User: What chemical problem does this site on the DUF3846 domain-containing protein from Macrococcus pose for a nanobody?

Expert: It mixes aromatic and aliphatic side chains, largely on helices, with polar and charged groups. A binder has to cover the greasy parts without stranding groups that need water or a hydrogen-bond partner. Every structure and binding effect here comes from prediction, not measurement.

User: The target sequence is: MMNKVIKIVNGNFDVMEMPKNREEKSKFIHDSINDTLGFNYFPNNIDLIVSDNWIANANNDPDAMFTVVLDTKTDTEYIFYGNGLIAGLDFEEGDTVPLTDKQLKYIEDNFIIKLINRFQLLIKMNI

The starting nanobody is: QVQLQESGGGLVQPGGSLRLSCAASGTTSGMKNMGWYRQAPGKERELVASIIFGGLLLYAESVEGRFTISRDNVKNTLYLQMNSLKPEDTAMYYCRDILTDSWGQGTQVTVSS

Folding the sequences together gives this model.
Amino acid sequence: MMNKVIKIVNGNFDVMEMPKNREEKSKFIHDSINDTLGFNYFPNNIDLIVSDNWIANANNDPDAMFTVVLDTKTDTEYIFYGNGLIAGLDFEEGDTVPLTDKQLKYIEDNFIIKLINRFQLLIKMNI
Amino acid sequence: QVQLQESGGGLVQPGGSLRLSCAASGTTSGMKNMGWYRQAPGKERELVASIIFGGLLLYAESVEGRFTISRDNVKNTLYLQMNSLKPEDTAMYYCRDILTDSWGQGTQVTVSS
């Protein structure tokens, strides 16, 4: 299967096909996140796309759950609320691109994706 | 590095209100990770309310709906508005800058008839 990306919903993830057509790709990305986009970079040209407003959105949800995405090889970690999309980054063009088979293998081998509640977040942040 | 000074504590009747202030000075990064904690005699210190990641609000279940944490980045001051106070809220209240693990000296809140 071609043009793979990973969509994260409620701490679970699924490999999906991203459209090649520029307009369909843009719609797919925005529909996946359903908000203004924020970009969070991992090593190896792997990009995590989330809502740029996730903090405000979480404050409006009394039952908010948070997703942790950790690259265990580099200890790079992001925490967010809402949907996420993991894709490749064309650094020179600043463009979102499909994950390569090498990047997919890397994520499979090294990434931890989990969902935590507010209490677990407090413990994790040593609050 | 960061210096914190609480004020606004006192004696109040049940159902009353108080507003605590925490003035921050020294090297801060815009008060992005701040908290209010409390400790009653013979009990462990517990989180009351916090702001983390520059805006995510977290409250202890026991105070949700009654207390409101806020900050003023111009004045470098953290606030805790405490409404509908109960005798169980009696404690020493502390301000904390979470990133630097800096604590104030505390301000006493006593809720008693």
């Amino acid at each position: 299967m071609m043009n793979k990306v990973i969509k994260i919903v409620n701490g679970n993830f699924d490999v999906m096909e991203m459209p090649k057509n520029r307009e369909e790709k843009s719609k797919f990305i925005h529909d996946s996140i359903n908000d203004t986009l924020g970009f969070n970079y991992f090593p190896n040209n792997i990009d995590l796309i989330v809502s740029d407003n996730w903090i405000a959105n979480a404050n409006n949800d009394p039952d908010a759950m948070f997703t942790v995405v950790l690259d265990t090889k580099t200890d790079t970690e992001y925490i967010f609320y809402g949907n996420g999309l993991i894709a490749g980054l064309d650094f020179e063009e600043g463009d979102t691109v499909p994950l390569t088979d090498k990047q997919l293998k890397y994520i499979e081998d090294n990434f931890i994706i989990k969902l935590i509640n507010r209490f677990q977040l407090l413990i994790k942040m040593n609050i | 590095q960061v210096q914190l000074q609480e004020s606004g504590g006192g004696l109040v009747q049940p159902g009353g209100s108080l507003r605590l202030s925490c003035a921050a000075s020294g090297t801060t990064s815009g008060m992005k990770n701040m908290g209010w904690y409390r400790q009653a005699p013979g009990k462990e210190r517990e989180l009351v309310a916090s702001i983390i990641f520059g805006g995510l609000l977290l409250y202890a279940e026991s105070v949700e709906g009654r207390f409101t944490i806020s900050r003023d980045n111009v004045k470098n001051t953290l606030y805790l508005q405490m409404n509908s106070l109960k005798p169980e809220d009696t404690a020493m209240y502390y301000c904390r800058d979470i990133l630097t693990d800096s604590w104030g000296q505390g301000t006493q809140v006593t809720v008693s008839s």

How do they meet?

Expert: Mostly through the binder's CDR2 loop, with help from the framework and CDR3. Numbering is sequential along each chain, not by an antibody scheme. Each trial makes one substitution in the incumbent, the best design so far.

User: Binder Y59, in CDR2, has no steady contact with the target. Does Y59W give better affinity than the starting design has?

Expert: Yes, far better predicted affinity, and it becomes the incumbent. The tryptophan lies against target R118, probably because its larger ring reaches a side chain that tyrosine misses. Binder Y37 also gains a hydrogen bond to the target's I127 backbone, and binder L56 meets target W54 and I55, though binder I52 leaves target L121.

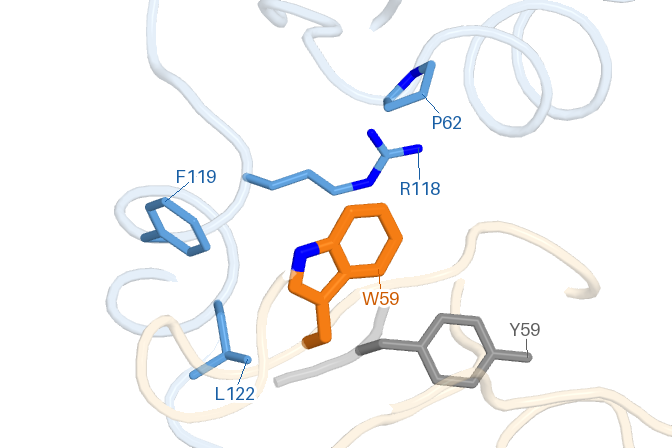
Y59W near target P62, R118, F119 and L122, with the old side chain gray, the new one orange and target residues blue. Dashes in these pictures mark polar contacts in a single prediction; a bond that most other predictions lack is treated as absent in the text.

User: Binder R96, in CDR3, hydrogen-bonds to the backbone of target I127. What's R96Y likely to do to binding?

Expert: Likely nothing, so R96 stays. The tyrosine finds no steady partner, and binder Y37 and L47 lose nonpolar contact with target I127, while L47 picks up N126. The arginine's hydrogen bond seems dispensable.

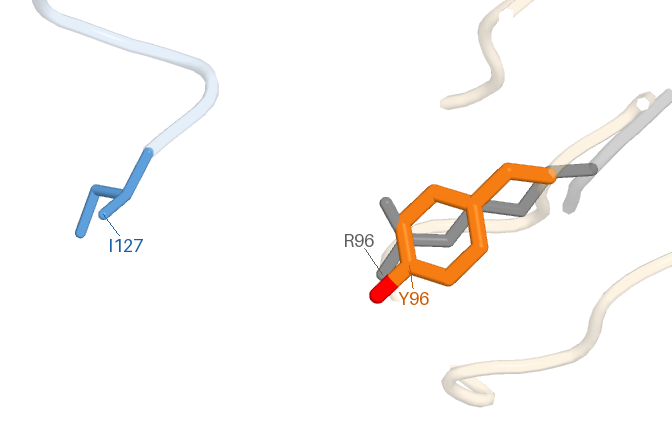
R96Y beside target I127.

User: Binder S50, in CDR2, only grazes target I127. How would S50A change engagement with the target?

Expert: It strengthens predicted engagement and joins the incumbent. Alanine also just grazes I127, so contacts don't explain the gain. Shedding a hydroxyl beside a hydrophobic side chain may lower the cost of excluding water.

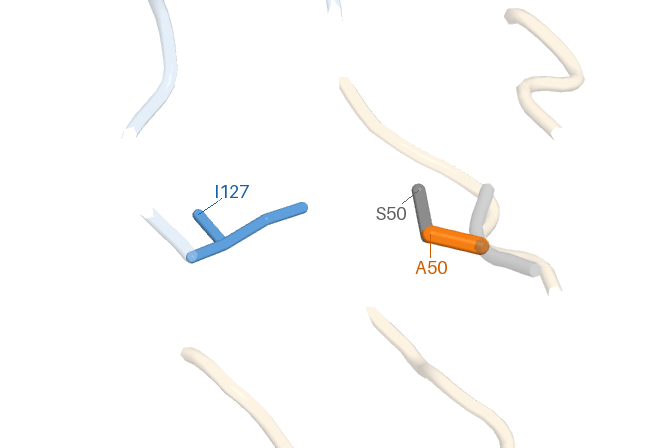
S50A beside target I127.

User: Binder L57, in CDR2, rests against target N59 and hydrogen-bonds through its backbone to N59 and R118. True or false: compared with the incumbent, L57H changes binding very little.

Expert: True, as modelled, and leucine stays. Histidine keeps all those contacts, though binder L56 slips off target I55. Backbone bonds need no particular side chain, which may explain the tolerance.

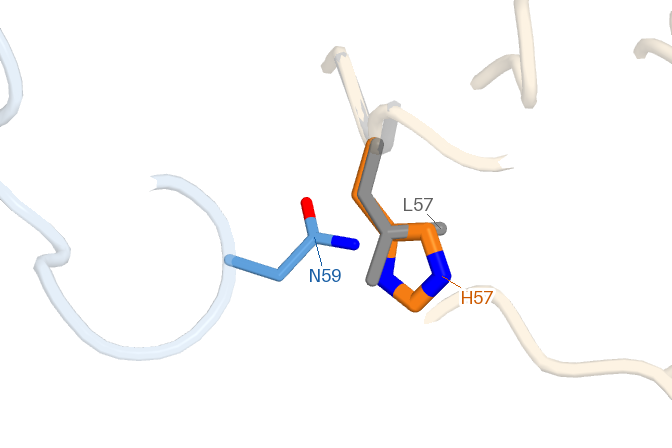
L57H beside target N59.

User: What verdict would you give L57R, replacing that same leucine against target N59?

Expert: Neutral; predicted binding is flat and the incumbent stands. Arginine keeps the existing bonds and adds one to the target's N59 backbone, while binder L56 again loses target I55. An exposed hydrogen bond may merely replace one made with water.

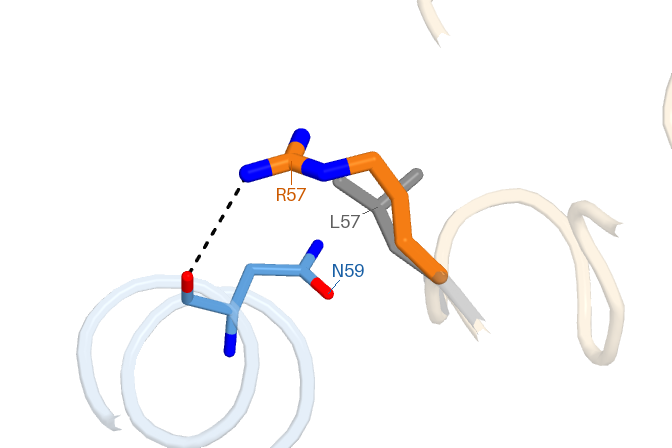
L57R beside target N59.

User: Binder A50 makes only glancing contact with target I127. Does A50L give better affinity than the incumbent has?

Expert: No, about equal predicted affinity, so alanine remains. Leucine reaches target L122 and I127, and binder F53 gains target I79, but binder L47 loses I127. The extra bulk seems to redistribute contact without improving the fit.

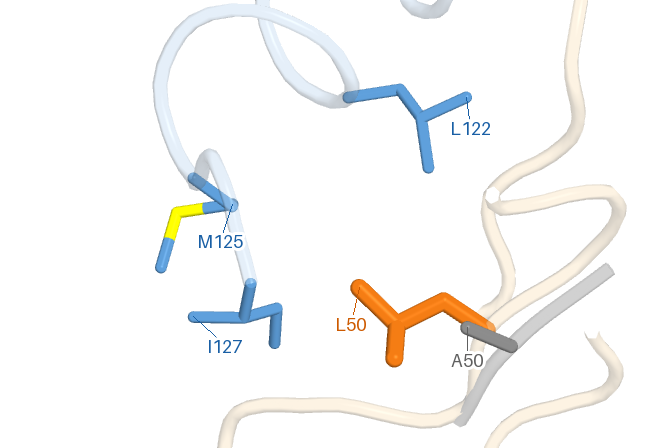
A50L near target L122, M125 and I127.

User: Binder W59 now sits against target P62 and R118. What's the reversion W59Y likely to do to binding?

Expert: Likely diminish it greatly, so tryptophan stays. Tyrosine again holds no steady contact, and binder Y37 loses its hold on target I127. Binder I52 trades target M125 for L121 and I127, and binder F53 gains target I79, evidently without compensating. The broad indole ring appears to matter with either serine or alanine at binder position 50.

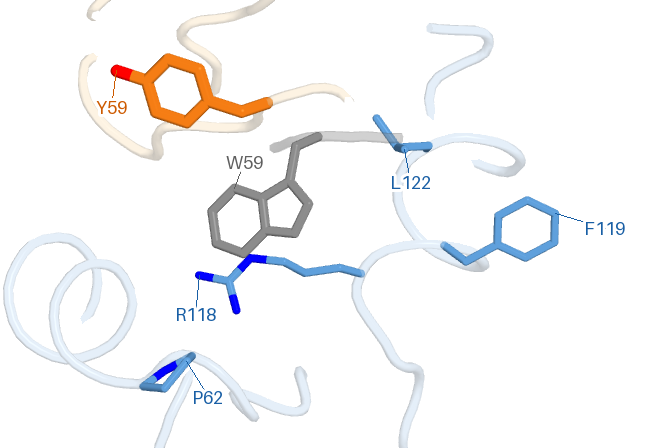
W59Y near target P62, R118, F119 and L122.

User: Binder I52, in CDR2, leans on target M125. How would I52V change engagement?

Expert: It leaves predicted engagement essentially unchanged, and isoleucine is kept. Valine still reaches M125, suggesting that isoleucine's extra carbon contributes little.

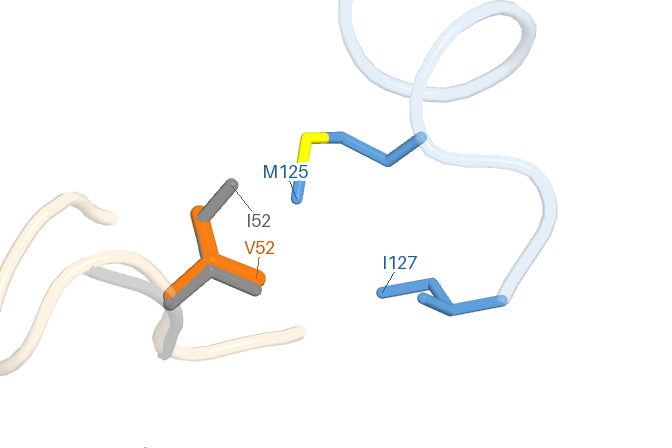
I52V near target M125 and I127.

User: Binder L56, in CDR2, nestles among target W54, I55 and F66. True or false: L56V changes binding very little.

Expert: False; predicted binding deteriorates sharply, and leucine stays. Valine touches the same residues, but binder F53 loses target W54. A shorter side chain that branches next to the backbone probably fills this hydrophobic pocket less well and may shift the loop.

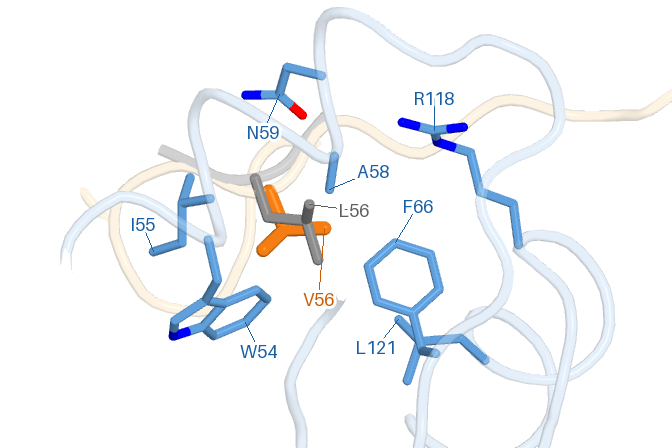
L56V among target W54, I55, N59 and F66.

User: Binder I98, in CDR3, lies against target I127. What verdict would you give I98M?

Expert: Favourable; predicted binding goes up, making this the incumbent. Methionine only brushes target M125 and N126. However, binder Y37 and L47, both in the framework, move from target I127 to N126, with Y37 forming a hydrogen bond there. The gain may be indirect, with the flexible side chain letting the end of the target chain settle differently.

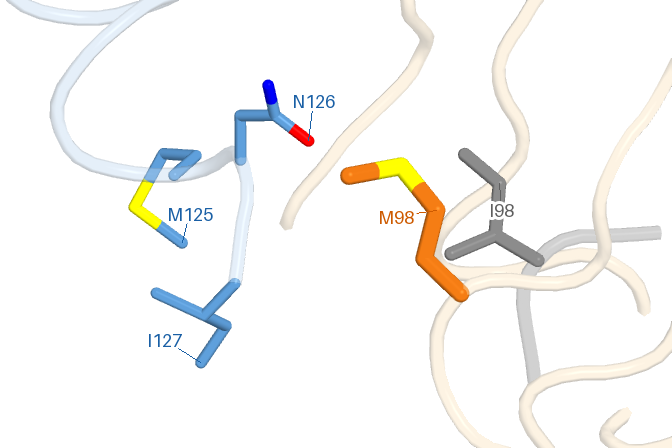
I98M near target M125, N126 and I127.

User: In this incumbent, binder W59 contacts target R118 and F119. Does W59E give better affinity?

Expert: No, far poorer predicted affinity, so W59 remains. Glutamate makes only faint contact with target F119 and L122 and forms no salt bridge with R118. Binder Y37 and L47 swing back from target N126 to I127, and binder F53 gains target L121. As with tyrosine, the likely problem is losing the indole's broad surface, which an opposite charge to R118 does not replace.

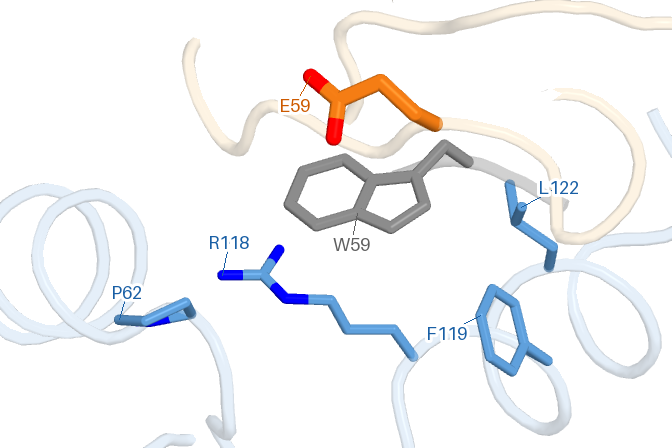
W59E near target P62, R118, F119 and L122.

User: Back to binder L56, against target W54, I55 and F66. What's L56A likely to do to binding?

Expert: Likely diminish it severely, and it is not kept. The prediction cannot place this binder reliably, so there are no new contacts to describe. A methyl group presumably leaves most of the pocket empty.

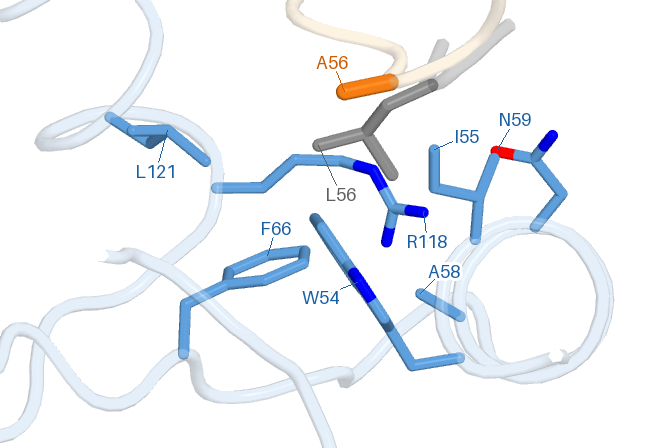
L56A laid onto the earlier design's pose, among target W54, I55, N59 and F66.

User: Binder L58, in CDR2, touches target R118, L121 and L122. How would L58M change engagement?

Expert: It weakens predicted engagement, so leucine stays. Methionine has the same partners, while binder Y37 and L47 shift from target N126 to I127. Branched leucine may fit this helix face more snugly than a flexible, unbranched chain does.

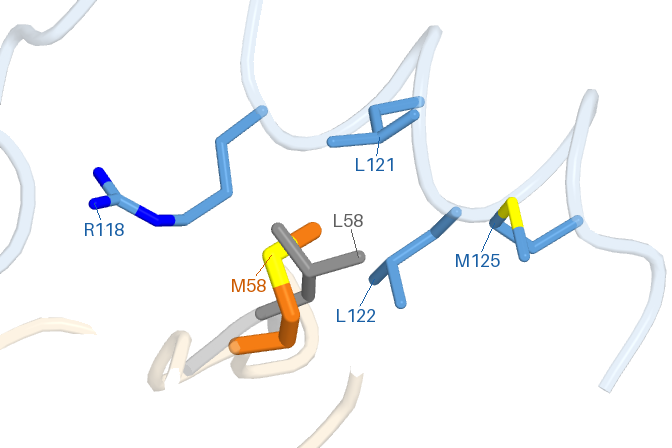
L58M near target R118, L121, L122 and M125.

User: Binder F53, in CDR2, spans target W54, I79 and M125. True or false: F53L changes binding very little.

Expert: False; predicted binding deteriorates, and phenylalanine is retained. Leucine keeps only target W54, and binder L56 loses target I55. The aromatic ring's reach seems necessary to bridge these separate parts of the target.

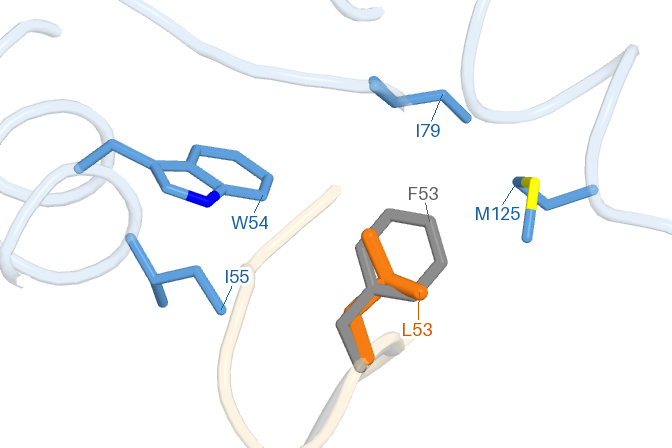
F53L near target W54, I55, I79 and M125.

User: What verdict would you give L56P, replacing the binder leucine seated against target W54, I55 and F66?

Expert: Unfavourable; predicted binding goes far down, and L56 stays. No trustworthy bound arrangement emerges. Like valine and alanine, proline lacks leucine's reach, and its ring may also distort a loop whose neighbouring backbone groups bond to the target.

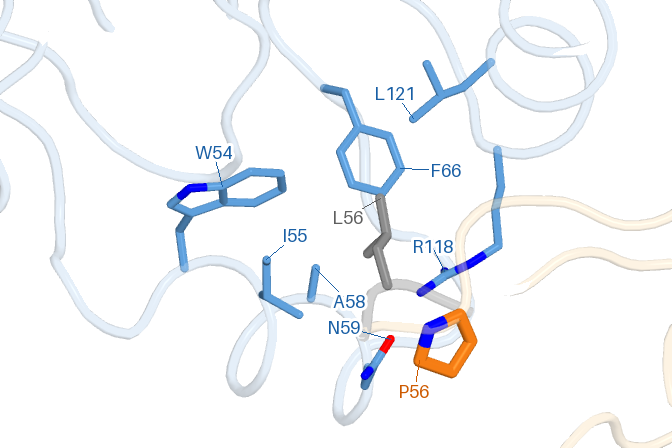
L56P laid onto the earlier design's pose, among target W54, I55, N59 and F66.

User: Binder L57 still lies against target N59, with backbone bonds to N59 and R118. Does L57Q give better affinity than the incumbent has?

Expert: No, poorer predicted affinity, so leucine remains. Glutamine preserves those contacts, and the only loss is binder Y37's packing against target N126. Histidine and arginine are tolerated in an earlier incumbent, so polarity alone is an unlikely cause, and the contacts offer no clear explanation.

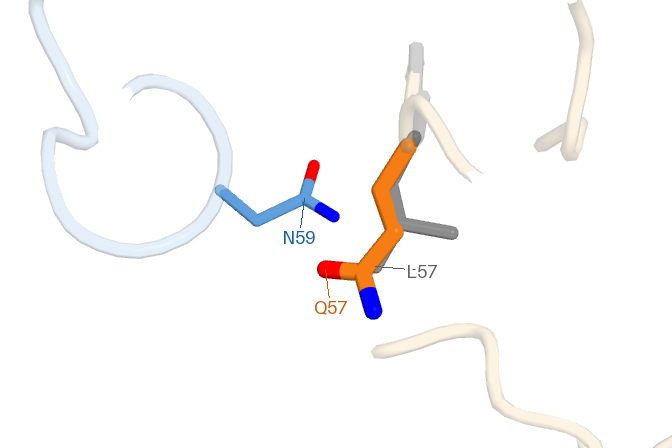
L57Q beside target N59.

User: Which design comes out best overall?

Expert: The one carrying S50A, Y59W and I98M, which has a confidently modelled interface and is predicted to bind far better than the start.

Its sequence is: QVQLQESGGGLVQPGGSLRLSCAASGTTSGMKNMGWYRQAPGKERELVAAIIFGGLLLWAESVEGRFTISRDNVKNTLYLQMNSLKPEDTAMYYCRDMLTDSWGQGTQVTVSS

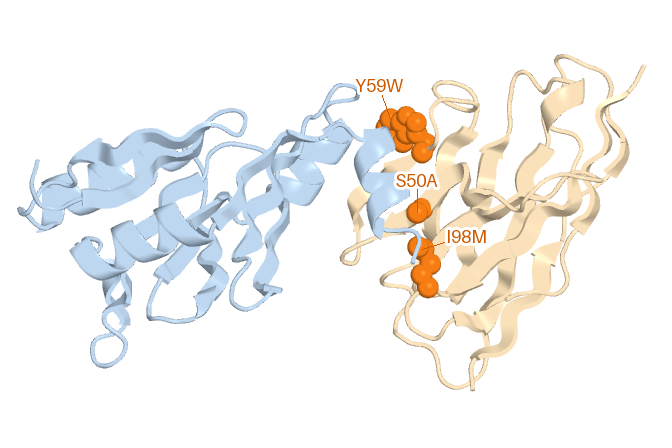
The whole final complex, with the target pale blue, the binder pale orange and side chains that differ from the start as orange spheres.

User: So what does this target want from a binder?

Expert: The predictions favour a hydrophobic CDR2 with closely matched shapes. Binder positions 56 and 59 matter most: leucine in the pocket formed by target W54, I55 and F66, and tryptophan against target R118 and F119. They also favour binder F53 bridging target W54, I79 and M125, and binder L58 along target R118, L121 and L122. The backbone of binder G55 and L57 supplies hydrogen bonds to target N59, with L57 also bonding to R118.

Near the end of the target chain, binder position 50 does better with alanine than serine and gains nothing further from leucine. Methionine is favoured at binder position 98, with binder Y37 and L47 meeting target N126. Binder positions 52, 57 and 96 allow some change, though none tried there helps.

In the binder, the predictions argue against shortening or rigidifying L56, replacing W59 with a smaller ring or an acid, trading F53 for leucine, and putting methionine at 58 or glutamine at 57. Keeping the same neighbours is not enough when the side chain's shape changes.